Scientist: The target is a peptidyl-prolyl cis-trans isomerase from Mucilaginibacter: MYYQVVKPGTGAAATINSTVTVNYRGKLLNGPPFDSANGYSSPLAALVRGWQIGVPHIKAGGNIVLFVPSALGYGGASLGPIPPNSVLIFDIDLTGVK

The starting nanobody, numbered sequentially along its chain, is: QVQLVESGGGLVQAGGSLRLSCAASGSVSRIQAEGWYRQAPGKERELVAAIIFFNGDTYYADSVKGRFTISRDNAKNTVYLQMNSLKPEDTAVYYCAARLKPRPNLYWGQGTQVTVSS

Structure prediction before any mutation:
Amino acid sequence: MYYQVVKPGTGAAATINSTVTVNYRGKLLNGPPFDSANGYSSPLAALVRGWQIGVPHIKAGGNIVLFVPSALGYGGASLGPIPPNSVLIFDIDLTGVK
Amino acid sequence: QVQLVESGGGLVQAGGSLRLSCAASGSVSRIQAEGWYRQAPGKERELVAAIIFFNGDTYYADSVKGRFTISRDNAKNTVYLQMNSLKPEDTAVYYCAARLKPRPNLYWGQGTQVTVSS
Repeated sequence: MYYQVVKPGTGAAATINSTVTVNYRGKLLNGPPFDSANGYSSPLAALVRGWQIGVPHIKAGGNIVLFVPSALGYGGASLGPIPPNSVLIFDIDLTGVK
Repeated sequence: QVQLVESGGGLVQAGGSLRLSCAASGSVSRIQAEGWYRQAPGKERELVAAIIFFNGDTYYADSVKGRFTISRDNAKNTVYLQMNSLKPEDTAVYYCAARLKPRPNLYWGQGTQVTVSS
């Protein structure tokens, strides 16, 4: 998995045990957006594996871009991937950590 | 976060048709994919058909291609499985499943029995 820290943030550090609040957009590598949300909050451990690996590289107030291979996204999930063998790009603003 | 309720199962003769329905409630705006699995006695649960919500792409198991059609009615938050030319081999419990973004795990319905008599 590849990532780019756009802003490191200055607030609380995210860990696998954190509940995170994010604004994010997801798109296919060469394709359309497939997902977005503002103010989405969840335990990090409940989210796709690529987020679990990537989000701890920033603190609250930070922004990270993740290039998530299929195996770390929805490729291991039932109902099939989006699309098979495709890299997913997530642009994530970490707005809160608990 | 979602509840999935299947209906439309039953007993049907070979060559017949059934339509299964999966009504979703709860966090329905987060659903990114929905589909149908089936499990016959003594067999593993297998994916039958899926629909990806953002672009409408559909996927089918080879064993049902040309006979089954998955479709979606967004106004009713309901996904359908039209099953035509049914065979005894299609006898199984059929489960609706949904994937909610950005989580990888599935939410499951309780299942509906489909029995195809020869």

Colleague: The structures and binding outcomes here are all computer predictions, not measurements.

Scientist: The first round pairs A98T and K101V in the binder's CDR3. A98 grazes target L79, while K101 forms a salt bridge with target D35. What happens?

Colleague: Predicted affinity is far lower, and no reliable pose emerges. Losing the charge pairing could be responsible, but the two swaps can't be separated.

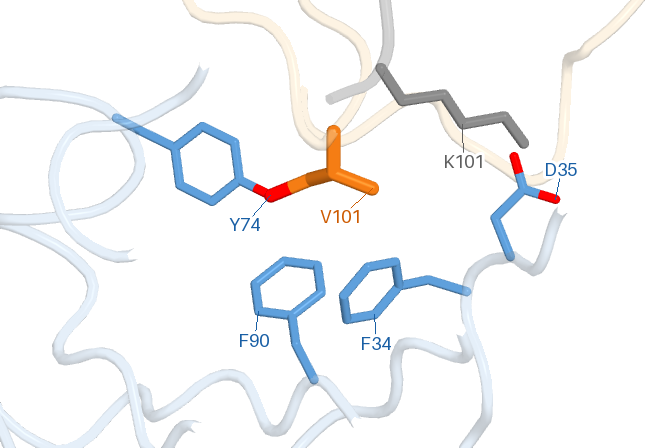
K101V near target F34, D35, Y74 and F90, with the old side chain gray, the new one orange and the target blue. Only one of the repeated predictions is pictured each time, with dashes for its possible hydrogen bonds; the text counts only contacts that most of the models share.

Scientist: What about P102R? This CDR3 proline rests against target Y24, Y40, L47 and W51, with a backbone hydrogen bond to V48.

Colleague: It comes out behind in the prediction, without a dependable pose. A long, charged side chain probably suits that hydrophobic pocket poorly.

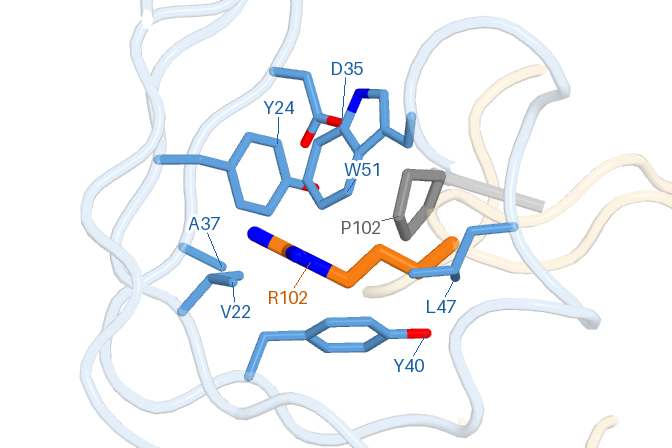
P102R laid onto the earlier pose, near target Y24, Y40, L47 and W51.

Scientist: In CDR1, binder A33 touches target L79. How does A33Y fare?

Colleague: It is predicted to bind much more weakly, and its placement is uncertain. There may be too little room for a ring.

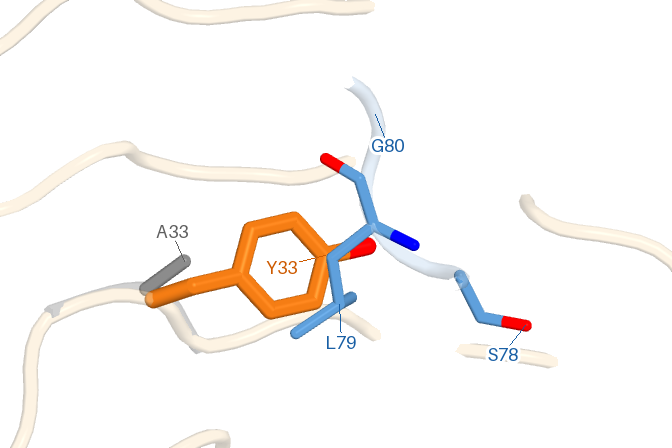
A33Y laid onto the earlier pose, beside target S78, L79 and G80.

Scientist: Next is R99N in CDR3. The arginine lies against target Y74 and hydrogen-bonds to the backbone of S78 and G80.

Colleague: That falls far behind in the prediction, with no trustworthy pose. Asparagine can make hydrogen bonds, but likely lacks the reach.

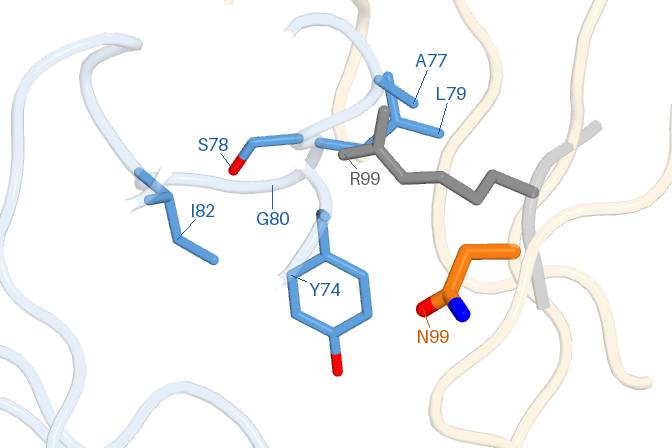
R99N with target Y74, S78, L79 and G80.

Scientist: And R99Y, replacing the same arginine?

Colleague: Predicted affinity is again much lower, and the pose unresolved. Size alone seems insufficient. Arginine's flexible chain and charged tip may suit backbone carbonyls better than a rigid ring does.

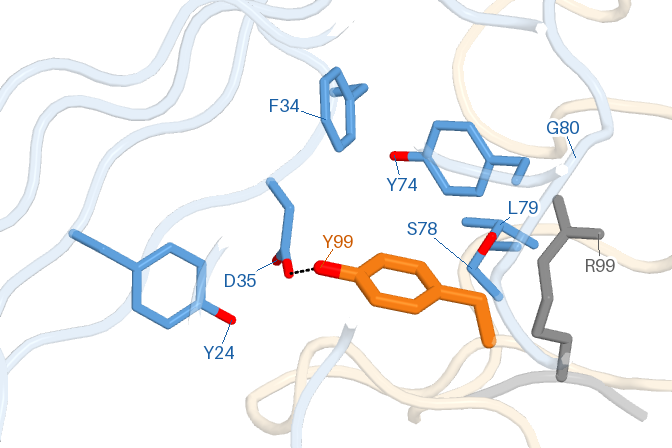
R99Y with target Y74, S78, L79 and G80.

Scientist: Now Q32R in CDR1 comes with A97I in CDR3. Q32 touches and hydrogen-bonds to target Y74, and A97 only brushes target L79.

Colleague: The pair is predicted to bind more weakly. Without a convincing pose or separate swaps, the cause stays open. The starting design remains the template.

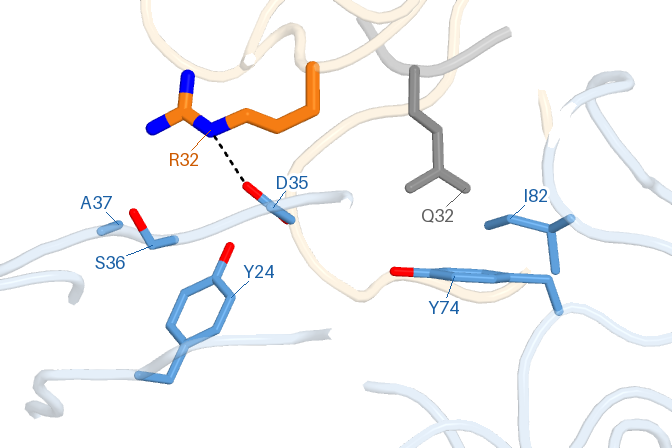
Q32R near target Y24, D35, Y74 and I82.

Scientist: What does Q32L do alone, replacing that same partner of target Y74?

Colleague: It comes out far ahead in the prediction and becomes the template. Leucine keeps touching target Y74 and reaches I82, while binder I52 also meets I82. Binder K101's salt bridge and A33's contact with target L79 drop out. Burying a nonpolar side chain here apparently outweighs the lost polar bonding.

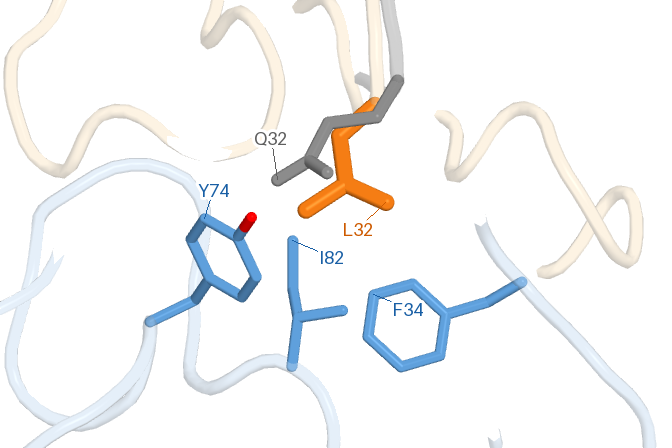
Q32L among target F34, Y74 and I82.

Scientist: On that template, how about N55Y in CDR2? The asparagine has no consistent target contact.

Colleague: Predicted affinity is lower. The tyrosine reaches target I82, and binder F54 picks up target P33, so the contacts don't explain the decline.

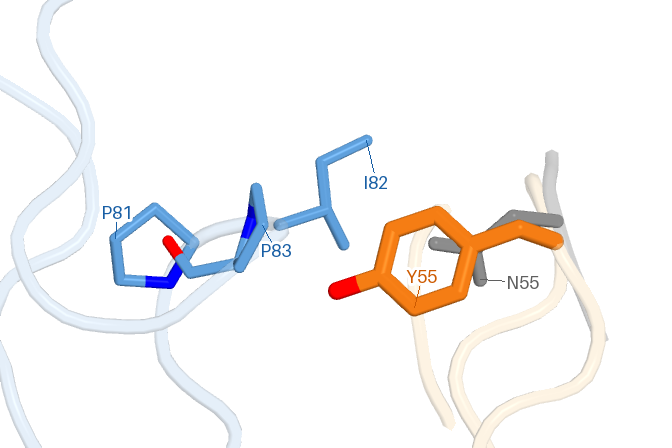
N55Y beside target P81, I82 and P83.

Scientist: Also in CDR2 is Y59D, where the tyrosine just skims target P84.

Colleague: This variant is predicted to bind more weakly. The aspartate touches target P81, and binder R30 leaves target Y24, D35 and S36 for Y40 and S41. A charge may be unwelcome beside that proline-rich loop.

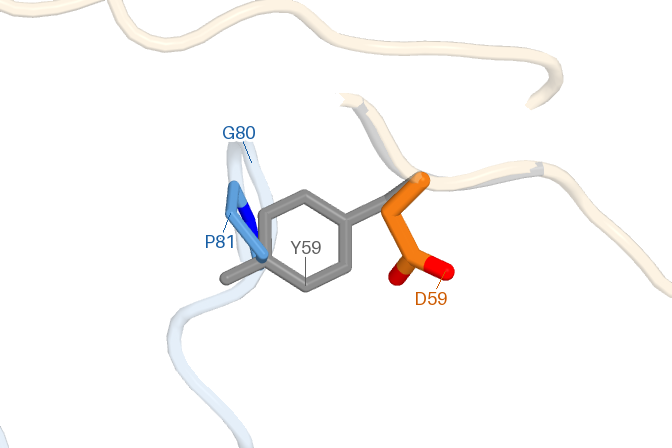
Y59D near target G80 and P81, with the old binder laid onto the new pose.

Scientist: Then P102V. The proline still sits among target Y24, Y40, L47 and W51, bonded to V48's backbone.

Colleague: Predicted affinity is higher, so V102 joins L32 in the template. Valine keeps those contacts and adds a hydrogen bond from its backbone to target Y74. Proline has no backbone NH to donate, which may explain the gain. Binder L32 also picks up target F34 and D35. Binder R30 shifts toward target Y40 here too, so that shift alone probably doesn't explain Y59D.

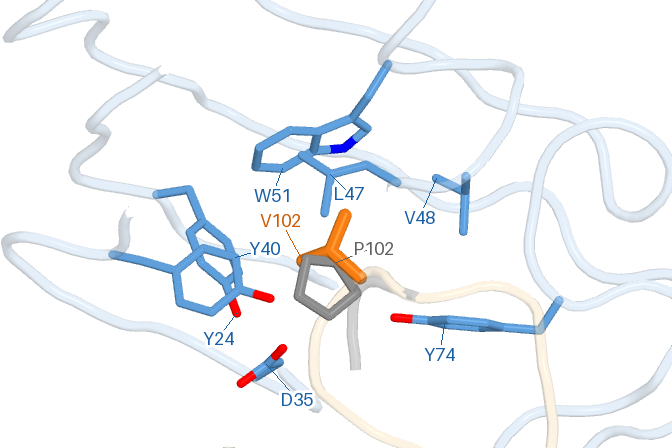
P102V among target Y24, Y40, L47, V48, W51 and Y74.

Scientist: What about Y59L with P104Y? Binder Y59 now lies against target G80 and P81, and P104, in CDR3, against target L47 and V48.

Colleague: The prediction puts them far behind. L59 has no lasting contact, and Y104 trades the proline's packing for a backbone hydrogen bond with target A46. Both sites lose nonpolar contact, so either could be costly.

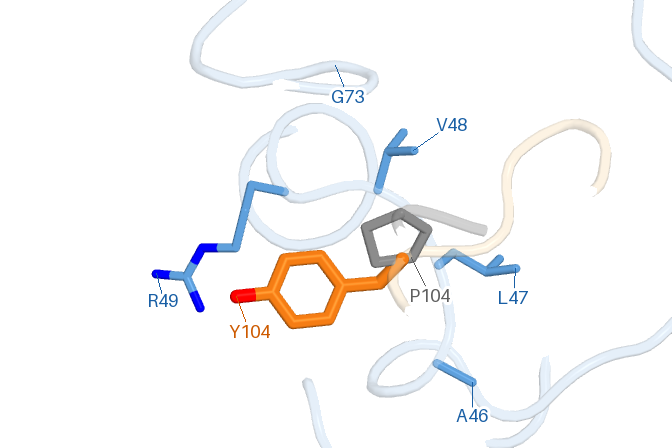
P104Y near target A46, L47 and V48.

Scientist: In this template, binder N55 hydrogen-bonds to the backbone of target P33. How does N55F do?

Colleague: It is predicted to bind more weakly. Phenylalanine leans on target P33 but cannot make that bond. Tyrosine also fell behind when there was no steady bond to lose, so this position may simply prefer a small polar residue.

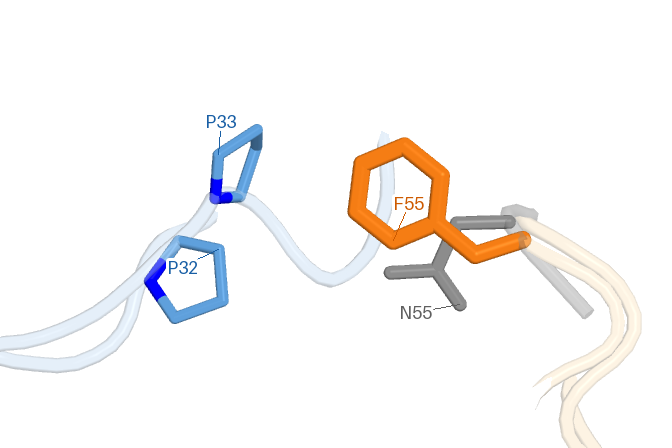
N55F beside target P32 and P33.

Scientist: Next, R30T in CDR1 with K101Y. R30 touches target Y40 and bonds to S41's backbone. K101 again has its salt bridge to target D35, plus hydrogen bonds to S36 and Y40.

Colleague: Predicted affinity is far lower, with no credible pose. Both swaps remove positive charge near target D35. The lysine may matter, though it is never changed alone.

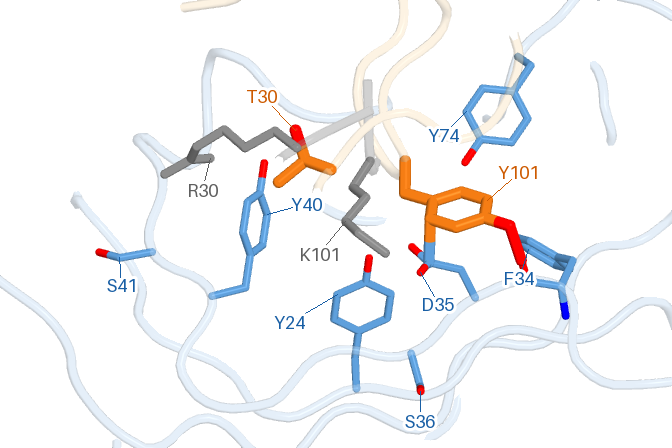
K101Y and R30T near target D35, S36, Y40 and S41.

Scientist: And Y59G with R99Y? Binder Y59 covers target G80 and P81. R99 touches target Y74 and now bonds to A77's backbone.

Colleague: Together they are predicted to bind much more weakly. Glycine hardly reaches the loop. Y99 meets target Y74 and L79 without the hydrogen bond, and binder A33 and L106 lose L79. R99Y's earlier showing makes it a suspect, but Y59G may contribute.

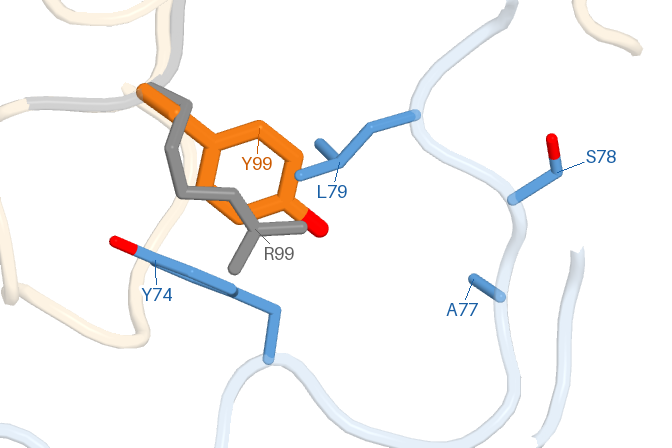
R99Y beside target Y74, A77, S78 and L79.

Scientist: What of V102L, in the pocket lined by target Y24, Y40, L47 and W51?

Colleague: Predicted affinity is about the same, and the template keeps valine. Leucine preserves the backbone bonds and reaches target F90, but loses L47, while binder P104 loses target V48. The gains and losses may cancel.

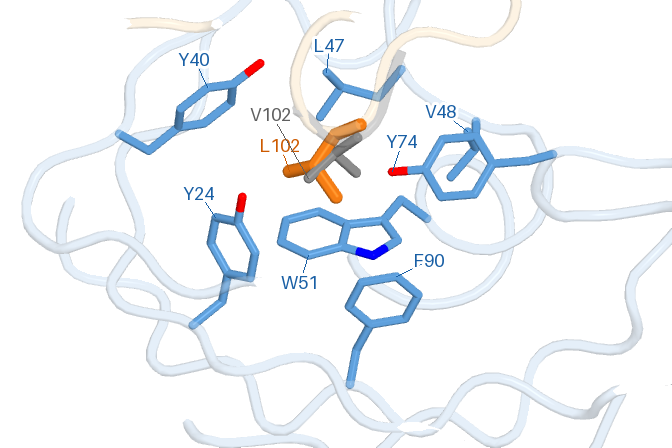
V102L among target Y24, Y40, L47, W51 and F90.

Scientist: Next door is R103Q. The arginine hydrogen-bonds to target S42 and rests on A46 and L47.

Colleague: The two come out level in the prediction, and R103 stays. Glutamine makes only glancing contacts, which suggests the arginine's interactions add little.

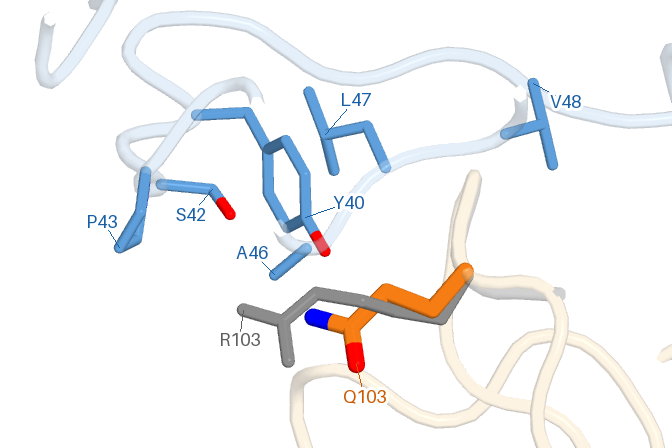
R103Q near target S42, A46 and L47.

Scientist: How about A33I with I52L in CDR2? Binder A33 touches target L79, and I52 touches target P81 and I82.

Colleague: The pair comes out ahead in the prediction, and both enter the template. I33 spans target L79 and I82, while L52 keeps P81 and turns toward F34. Binder N55's hydrogen bond and L106's contact with target L79 disappear. The two may fill this hydrophobic patch better, though neither can be credited alone.

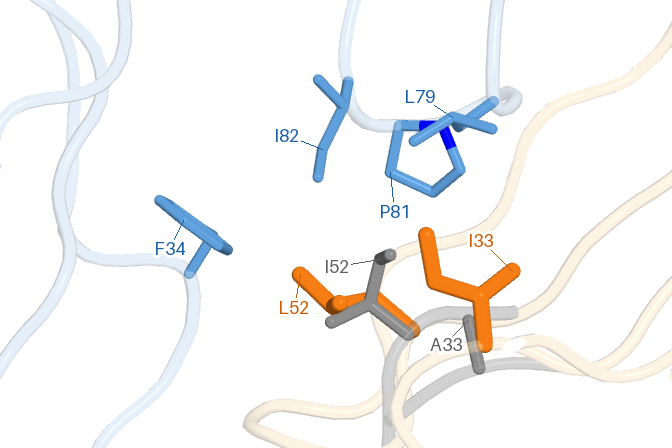
I52L and A33I among target F34, L79, P81 and I82.

Scientist: Now L32Q with V102P, restoring the starting residues. L32 touches target F34, D35 and Y74. V102 fills its pocket, with backbone bonds to target V48 and Y74.

Colleague: Predicted affinity is much lower. Q32 offers only a hydrogen bond to target D35, P102 lacks the bond to Y74, and binder I33 loses target L79 and I82. That fits the earlier gains from each forward swap, and the template stands.

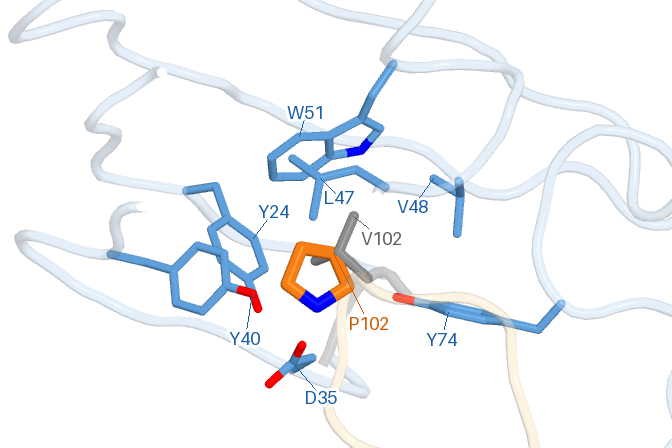
V102P among target Y24, Y40, L47, W51 and Y74.

Scientist: Which design is best overall?

Colleague: The one carrying Q32L, A33I, I52L and P102V. It is predicted to bind far more tightly than the start, with a confidently modelled interface: QVQLVESGGGLVQAGGSLRLSCAASGSVSRILIEGWYRQAPGKERELVAAILFFNGDTYYADSVKGRFTISRDNAKNTVYLQMNSLKPEDTAVYYCAARLKVRPNLYWGQGTQVTVSS

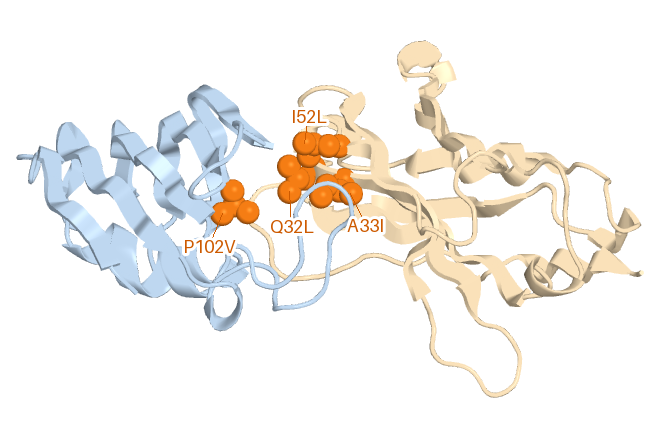
The final complex, with the target pale blue, the binder pale orange and side chains that differ from the start as orange spheres.

Scientist: So what does this target want from a binder?

Colleague: The predictions favor aliphatic side chains on its hydrophobic surfaces. Binder position 32 does best with leucine against target F34 and Y74. Position 102 takes valine or leucine near target Y24 and W51, with its backbone free to bond to V48 and Y74. Binder I33 and L52 are favored as a pair over target F34, L79, P81 and I82.

Around that core, they favor keeping binder R99 against target Y74 and Y59 on target G80 and P81. On weaker evidence, from paired swaps only, they support binder K101 at target D35, R30 at target Y40, and P104 on target L47 and V48. Position 103 tolerates glutamine.

They disfavor arginine in the pocket at binder position 102, aspartate at 59, asparagine at 99, and the aromatic rings tried at 33, 55 and 99. Well-fitted nonpolar side chains appear to serve this target better than added bulk.